# Fitting an antibody to a 5' nucleotidase

The binder, an antibody Fv, covers a helix and the loop leading into it near the C-terminal end of the target sequence. That target is an NT5C-type 5' nucleotidase from Bacteroidales, or possibly one domain of it.

Target: MDEIPGLFANMKPMPGAIEAVRELQKHFDLYILSSVPWNNYSAPSDKVEWIRKNLDDVFHKRMIISHCKNLCKGDYLIDDREENGALDFEGEWIRFGNQRFHDWNSVVDYLYEQNGLL

Starting binder: VH: EVQLLESGGGLVQPGGSLRLSCAASGFTFSDYSMSWVRQAPGKGLEWVSAIFAPTGSTYYADSVKGRFTISRDNSKNTLYLQMNSLRAEDTAVYYCAKINKALDYWGQGTLVTVSS VL: DIQMTQSPSSLSASVGDRVTITCRASQSIEKYLNWYQQKPGKAPKLLIYAASNLQSGVPSRFSGSGSGTDFTLTISSLQPEDFATYYCQQSYLFYLLTFGQGTKVEIK

Backbone model:
């Protein structure tokens, strides 16, 4: 039985991020879910430009910019911070950068194990 | 029908090296993460190392980090543990195990004895 | 590092007894706790994964419960083949697994 879990990610230019996203897109319905500094008017455009340059094949028209991330319904949220509604996300918040999820490989391995994709 | 068969154990001097093998059958080997677990005589279970699919990431217990290397050859359905700089406290039965949320299938183990 | 502490270290019981083994984690591991049975000279066998899910082929007299830091394995009516050593193991840190020290169940 094929299930396509919904996954939101706060993408930062970190080692392994592009490789992880390209692996995850094989089995997950992926979106960018990110916030921007309120007083930096260019930040939304900068994030779109970065995605178009690096990951347009994965995230074309799949970006959400929000300061209330818990308004989005999905199975997983990958985010290094609890702010902007991440703590209140109804699905599972995968806190990037903690002991459990210390790099993108650990996140990919976890998601595969949890969804029986191995 | 999952089968895991360890080999390569034996008697070795302190400071020596051994390579353990685990031949796998009855499942699609490349789809599953694998682990080594050891048990010293009369003692409990100690996790040693794991290698994850799909990333190939490797992880080690602190007691073996820098001395042991886990690897796999998916074309041969074989898991390996290269053990270097062996110490007396590495004496144990070494088990190969398949990871599927838990260690769901185990081999019979191979004995490594580190003694002068 | 997540330390797992089992109680008791050993126990003696008769066939038909209800046996309870506990496992305590040094921090919350949510439900990511597995139980294994090992008979002398044999490899361990998975009994229960994710605190309460019975592995295929394991008799229904085995059950697991708990979450967070405190977990219990229960054998509702001990059988002769159940005399063995039992280990808990956390998989919350799925890349840094740890086992409890074991509980030996012996014939009284």
């Amino acid at each position: 039985m094929d299930e396509i879990p919904g996954l939101f990610a706060n993408m930062k230019p970190m080692p392994g991020a592009i490789e992880a996203v390209r692996e995850l897109q094989k089995h997950f319905d992926l979106y960018i879910l990110s916030s921007v500094p309120w007083n930096n008017y260019s930040a939304p455009s900068d994030k779109v430009e970065w995605i178009r340059k690096n990951l347009d094949d994965v995230f074309h028209k799949r970006m959400i910019i929000s300061h209330c991330k818990n308004l989005c319904k999905g199975d997983y949220l990958i985010d290094d911070r609890e702010e902007n509604g991440a703590l209140d996300f109804e699905g599972e918040w995968i806190r990037f950068g903690n002991q459990r999820f210390h790099d993108w490989n650990s996140v990919v391995d976890y998601l595969y194990e949890q969804n029986g994709l191995l | 029908e999952v089968q895991l068969l360890e080999s390569g154990g034996g008697l070795v001097q302190p400071g020596g090296s051994l390579r353990l093998s685990c031949a796998a059958s009855g499942f699609t080997f490349s789809d599953y993460s694998m682990s080594w677990v050891r048990q010293a005589p009369g003692k409990g279970l100690e996790w040693v190392s794991a290698i994850f699919a799909p990333t190939g990431s490797t992880y080690y217990a602190d007691s073996v980090k820098g001395r042991f290397t886990i690897s796999r050859d998916n074309s041969k359905n074989t898991l390996y543990l290269q053990m270097n700089s062996l110490r007396a406290e590495d004496t144990a039965v070494y088990y190969c195990a398949k990871i599927n949320k838990a260690l769901d299938y185990w081999g019979q183990g191979t004995l490594v004895t580190v003694s002068s | 590092d997540i330390q797992m502490t089992q109680s008791p270290s050993s126990l003696s019981a008769s066939v038909g007894d209800r046996v309870t083994i506990t496992c305590r984690a040094s921090q919350s591991i949510e439900k990511y706790l597995n139980w294994y049975q090992q008979k002398p000279g044999k490899a361990p066998k998975l009994l229960i994964y994710a605190a309460s899910n019975l592995q295929s082929g394991v008799p229904s007299r085995f059950s697991g419960s708990g979450s967070g830091t405190d977990f219990t394995l229960t054998i509702s009516s001990l059988q002769p083949e159940d005399f063995a050593t039992y280990y808990c193991q956390q998989s919350y840190l799925f890349y840094l697994l740890t086992f409890g020290q074991g509980t030996k169940v012996e014939i009284k």

Every structure and outcome here is computed from models of the complex, not measured. HC and LC mark the binder's heavy and light chains, numbered sequentially along each chain. Each step mutates the current lead, initially the starting binder, and is compared with it.

## The heavy-chain loops and CDR-L3

Step 1. What would you expect from HC D31E with HC Y59E?

Result: Expect much weaker binding. In the lead, HC D31 rests against target L118, while HC Y59 grazes target H102, S106 and D109. A glutamate near D109 could repel it, but the variant cannot be placed reliably, so this is only an inference.

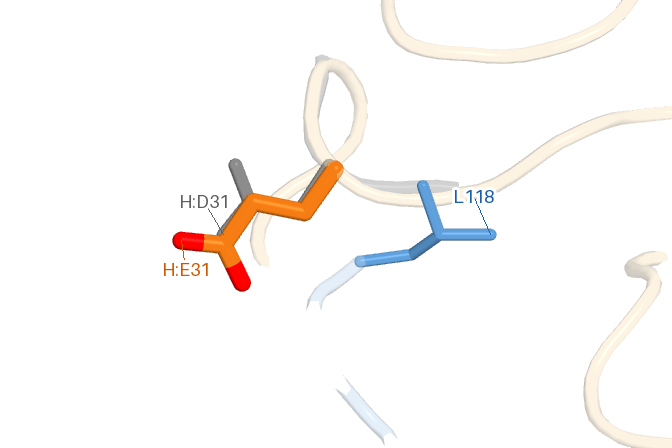
HC D31E near target L118, laid onto the lead's pose, with the old side chain gray, the new one orange and target residues blue. In every panel, a dashed line is a polar contact in that particular model; the description keeps to bonds found in a majority of the models.

Step 2. How does predicted affinity change with HC P54A, HC T58I and LC Y95W?

Result: It holds about steady, and the lead stays. The smaller HC A54 keeps contact with target Y112 but loses V108. HC position 58 makes no consistent contact either way. LC W95 still lies against target H102, but its hydrogen bond moves from the backbone of Q99 to that of R100, and it no longer packs against R100. LC F94 also loses target F101.

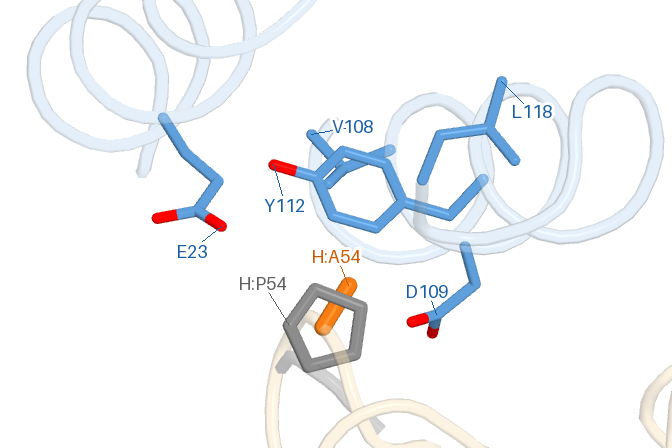
HC P54A with target V108, D109 and Y112.

Step 3. Is combining HC Y59S, LC Y92D and LC L93G harmful or helpful?

Result: Very harmful, the prediction says. LC Y92 and L93 flank target R100 in the lead, with L93 also reaching Q99. Aspartate might seem a natural partner for arginine, but these mutations strip away nonpolar surface that probably cradles its long side chain. HC Y59 loses its ring too, and no dependable pose emerges.

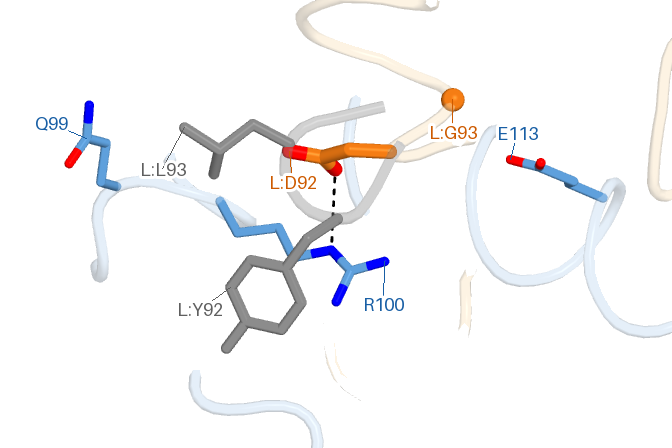
LC Y92D and L93G with target Q99 and R100.

Step 4. Are HC P54G and LC F94Y predicted to strengthen or weaken binding?

Result: They are predicted to weaken it greatly, leaving the pose uncertain. LC F94 sits against target F101, S106 and Y110, where an added hydroxyl may find neither room nor a partner. Glycine removes the HC side chain facing target V108 and Y112 and may loosen CDR-H2. Either could be responsible.

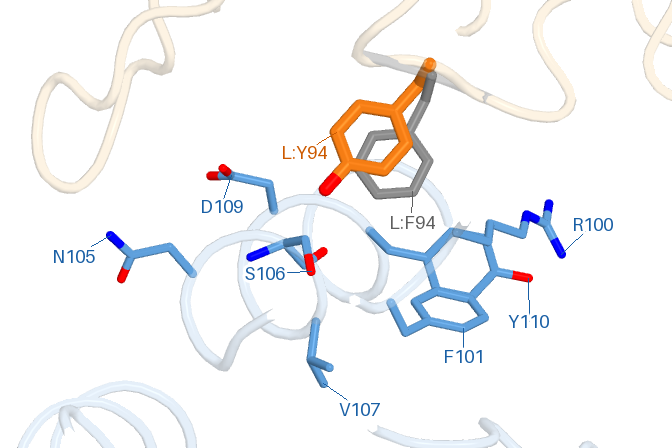
LC F94Y, laid onto the lead's pose, among target F101, S106 and Y110.

## Aromatic side chains along the loop and helix

Step 5. Does a variant with HC P54A, LC Y32W and LC Y92F bind less well than the current lead?

Result: No, it is predicted to bind better, and it becomes the lead. LC W32 gives up the tyrosine's hydrogen bond to target Y110 but stays against R100, where its broader ring may suit the arginine's flat, charged tip. LC F92 preserves both the packing and the backbone hydrogen bond to R100. HC A54 again keeps only target Y112, and LC Q27 gains a hydrogen bond to target Q99. No single mutation can take the credit.

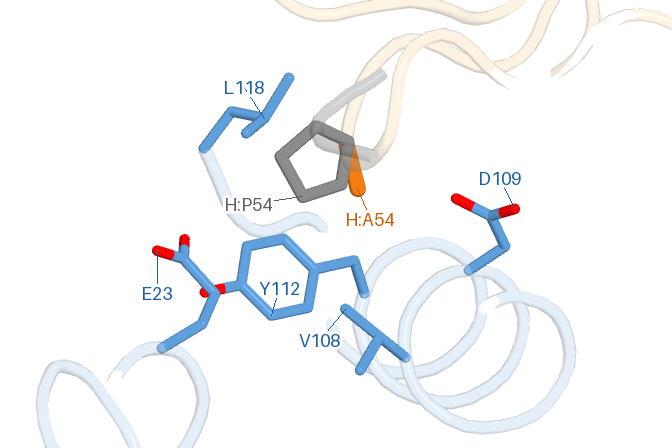
HC P54A beside target V108 and Y112.

Step 6. Is the combination of HC D31S, HC Y59L and LC Y95M worth pursuing?

Result: No, predicted binding is far worse, with no trustworthy pose. Methionine cannot reproduce the hydrogen bond from LC Y95 to the target's Q99 backbone, and it offers no ring to R100 and H102. The HC mutations also alter the contact with target L118 and remove another ring near H102.

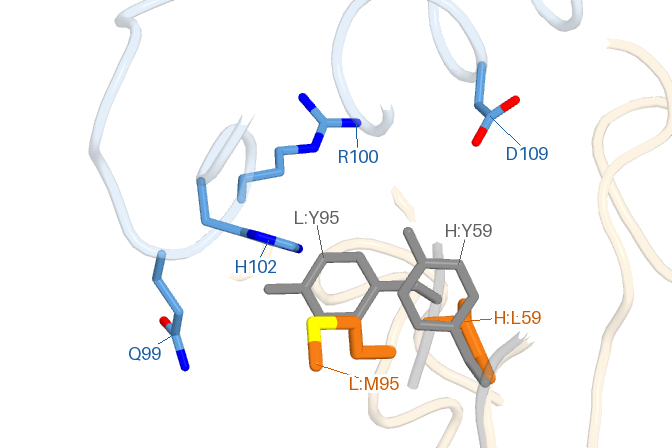
LC Y95M and HC Y59L, laid onto the lead's pose, near target Q99, R100, H102 and D109.

Step 7. What would you expect from HC F52L, HC T55V and LC Y95F?

Result: Expect a large drop in binding. HC T55 nestles against target N105, V108 and D109 and hydrogen bonds to D109. Valine has a similar shape but no hydroxyl. LC F95 likewise lacks a hydroxyl, and HC L52 removes a ring from target D109 and E113. Unsatisfied polar groups are a plausible cause, though the model finds no convincing pose to inspect.

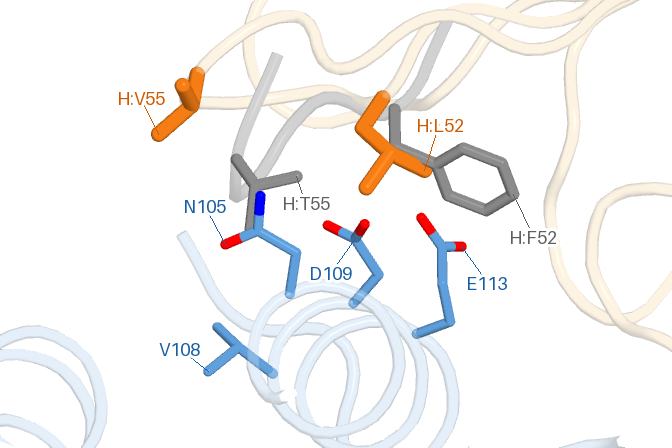
HC T55V and F52L, laid onto the lead's pose, with target N105, V108, D109 and E113.

## CDR-H3 and the light-chain loops

Step 8. What happens to predicted affinity with HC I99R and LC F92Y?

Result: It rises, and this variant takes over as lead. HC I99 only brushes target E113, whereas arginine lies along it and forms a salt bridge. HC K101 also gains packing and a backbone hydrogen bond to E113, while HC S33 loses its hydrogen bond there. Restoring LC Y92 leaves that position's contacts with target R100 unchanged, so the new charge pair is the likelier explanation, although it is not tested alone.

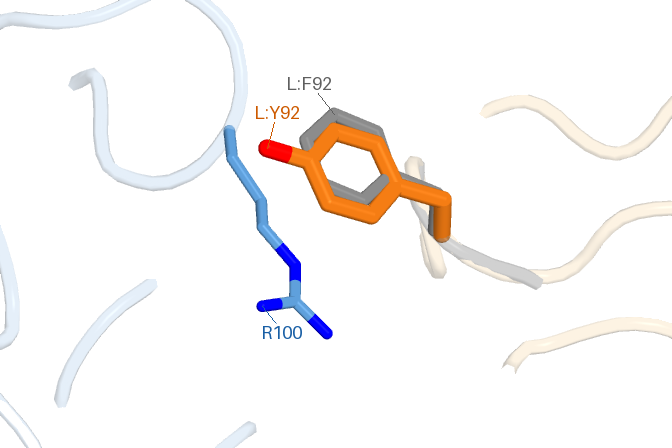
LC F92Y beside target R100.

Step 9. Are HC N100T and LC W32V harmful or helpful?

Result: Harmful, going by the prediction. LC V32 hardly reaches target R100, which the tryptophan packs against, suggesting that a large ring is useful here. HC position 100 only skims target E113 before and after. HC K101 loses its hold on E113, while HC S33 and F52 pick up contacts with it.

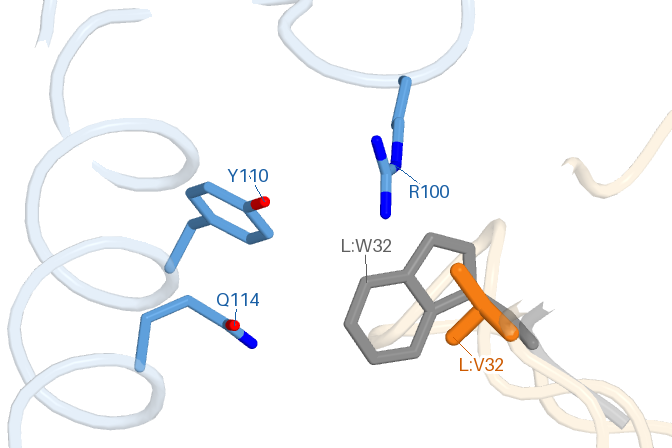
LC W32V with target R100, Y110 and Q114.

Step 10. Are HC K101D and LC Y95F predicted to strengthen or weaken binding?

Result: The prediction is for much weaker binding, without a reliable pose. HC K101 lies against target E113 and Q114, so aspartate would bring a negative charge close to another. LC F95 again removes the hydrogen bond to the target's Q99 backbone.

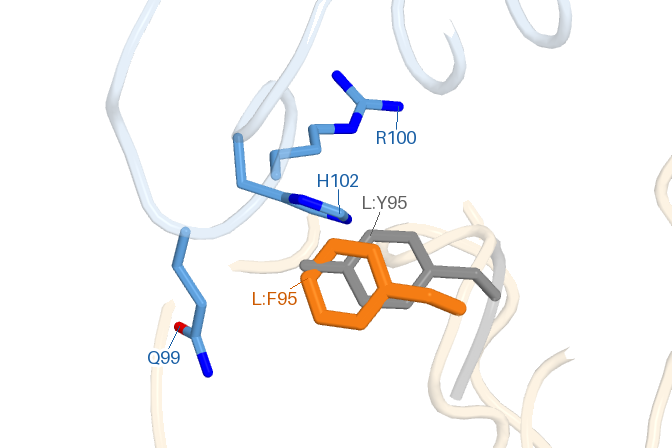
LC Y95F, laid onto the lead's pose, near target Q99, R100 and H102.

Step 11. With HC T58I and LC Y95W, does the binder hold the target less well than the current lead?

Result: No, it is modelled to bind better, and both mutations carry forward. Tryptophan keeps a ring against target H102 and, unlike phenylalanine or methionine, can donate a side-chain hydrogen bond, here to the target's R100 backbone. HC I58 has no lasting target contact, but its neighbour HC Y59 now packs against H102. This pair also appears in the neutral step 2, so its value seems to depend on the rest of the binder.

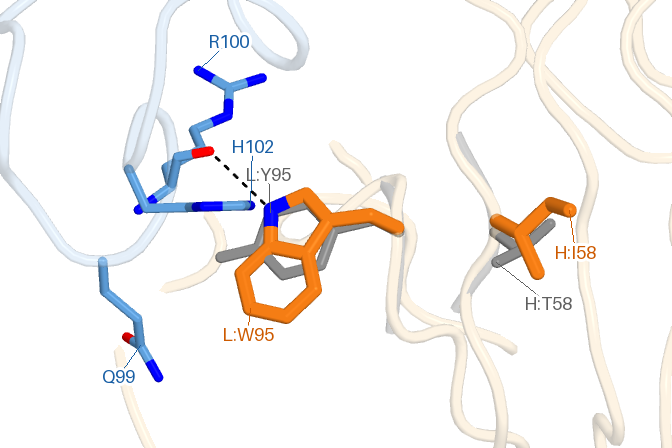
LC Y95W and HC T58I with target Q99, R100 and H102.

Step 12. Is a variant with HC F52I and HC K101P worth pursuing?

Result: No, it is predicted to bind far worse, and its pose is unresolved. Proline has no backbone NH and restricts loop shape, so it could disrupt the backbone hydrogen bond between HC K101 and target E113. Isoleucine also removes the flat ring that HC F52 presents to target D109.

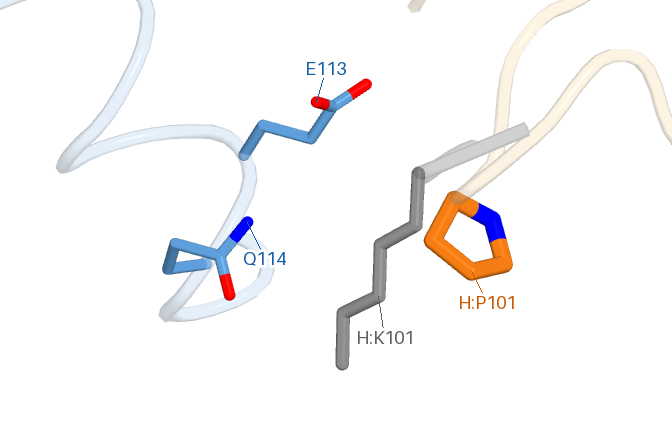
HC K101P, laid onto the lead's pose, near target E113 and Q114.

## CDR-H2 and the light-chain contacts with the target loop

Step 13. What would you expect from HC F52W, HC Y59M and LC Y92F?

Result: Expect far weaker binding. HC W52 still meets target D109, but HC M59 loses H102. LC F92 keeps its contacts with target R100, as it does in step 5, which casts more suspicion on the HC mutations. LC W95 gains contact with target S106, yet both its hydrogen bond to R100 and the salt bridge from LC E30 to R100 disappear.

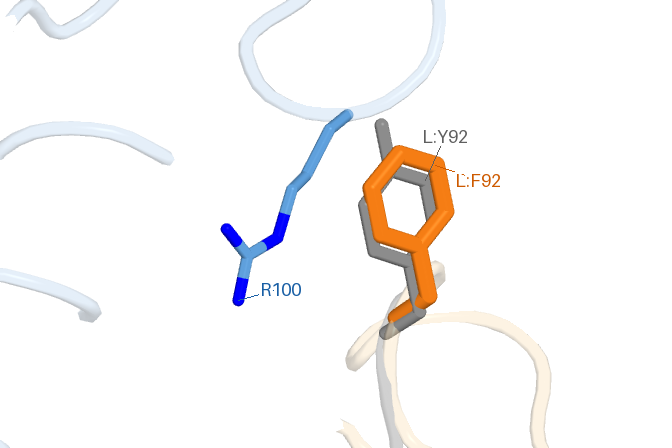
LC Y92F against target R100.

Step 14. How does predicted affinity respond to HC A54Y and LC L93T?

Result: It falls steeply. HC A54 sits against target Y112, where tyrosine may be too bulky. Threonine at LC 93 offers less nonpolar surface to target Q99 and R100. With no credible pose, neither explanation can be checked.

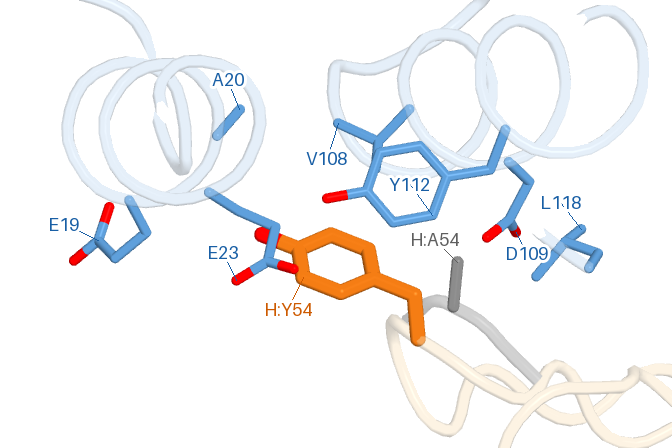
HC A54Y with target V108, D109, Y112 and L118.

## The whole interface

The best design is the lead from step 11, carrying HC P54A, T58I and I99R with LC Y32W and Y95W. It is predicted to bind far better than the starting binder, and its interface is modelled with confidence.

Final binder: VH: EVQLLESGGGLVQPGGSLRLSCAASGFTFSDYSMSWVRQAPGKGLEWVSAIFAATGSIYYADSVKGRFTISRDNSKNTLYLQMNSLRAEDTAVYYCAKRNKALDYWGQGTLVTVSS VL: DIQMTQSPSSLSASVGDRVTITCRASQSIEKWLNWYQQKPGKAPKLLIYAASNLQSGVPSRFSGSGSGTDFTLTISSLQPEDFATYYCQQSYLFWLLTFGQGTKVEIK

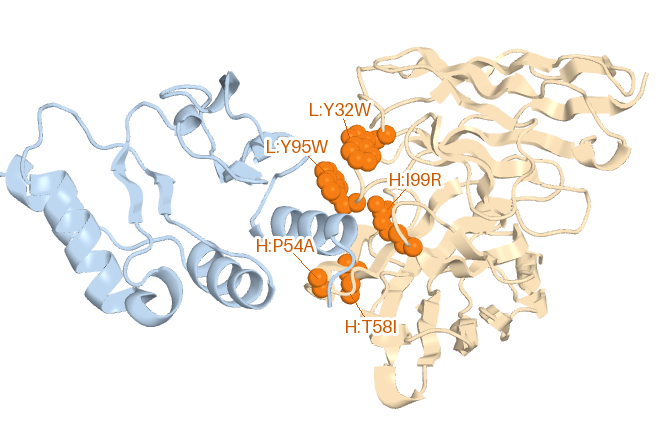
The final complex, with the target pale blue, the binder pale orange and side chains that differ from the start as orange spheres.

On the target's loop, the predictions favor surrounding R100 with large side chains: tryptophan at LC 32, tyrosine or phenylalanine at LC 92 and leucine at LC 93, with LC E30 supplying a countercharge. They favor phenylalanine at LC 94 against target F101, S106 and Y110, and a hydrogen-bonding ring at LC 95 that shares target H102 with HC Y59.

On the helix, they favor HC F52 and the hydroxyl of HC T55 at target D109, alanine or proline at HC 54 against target Y112, and HC R99 and K101 at target E113.

The predictions argue against shrinking the side chains around target R100, removing hydrogen-bond donors, placing acids near target D109 or E113, and replacing HC F52 or Y59. Every step combines mutations, so these are patterns across variants rather than isolated effects.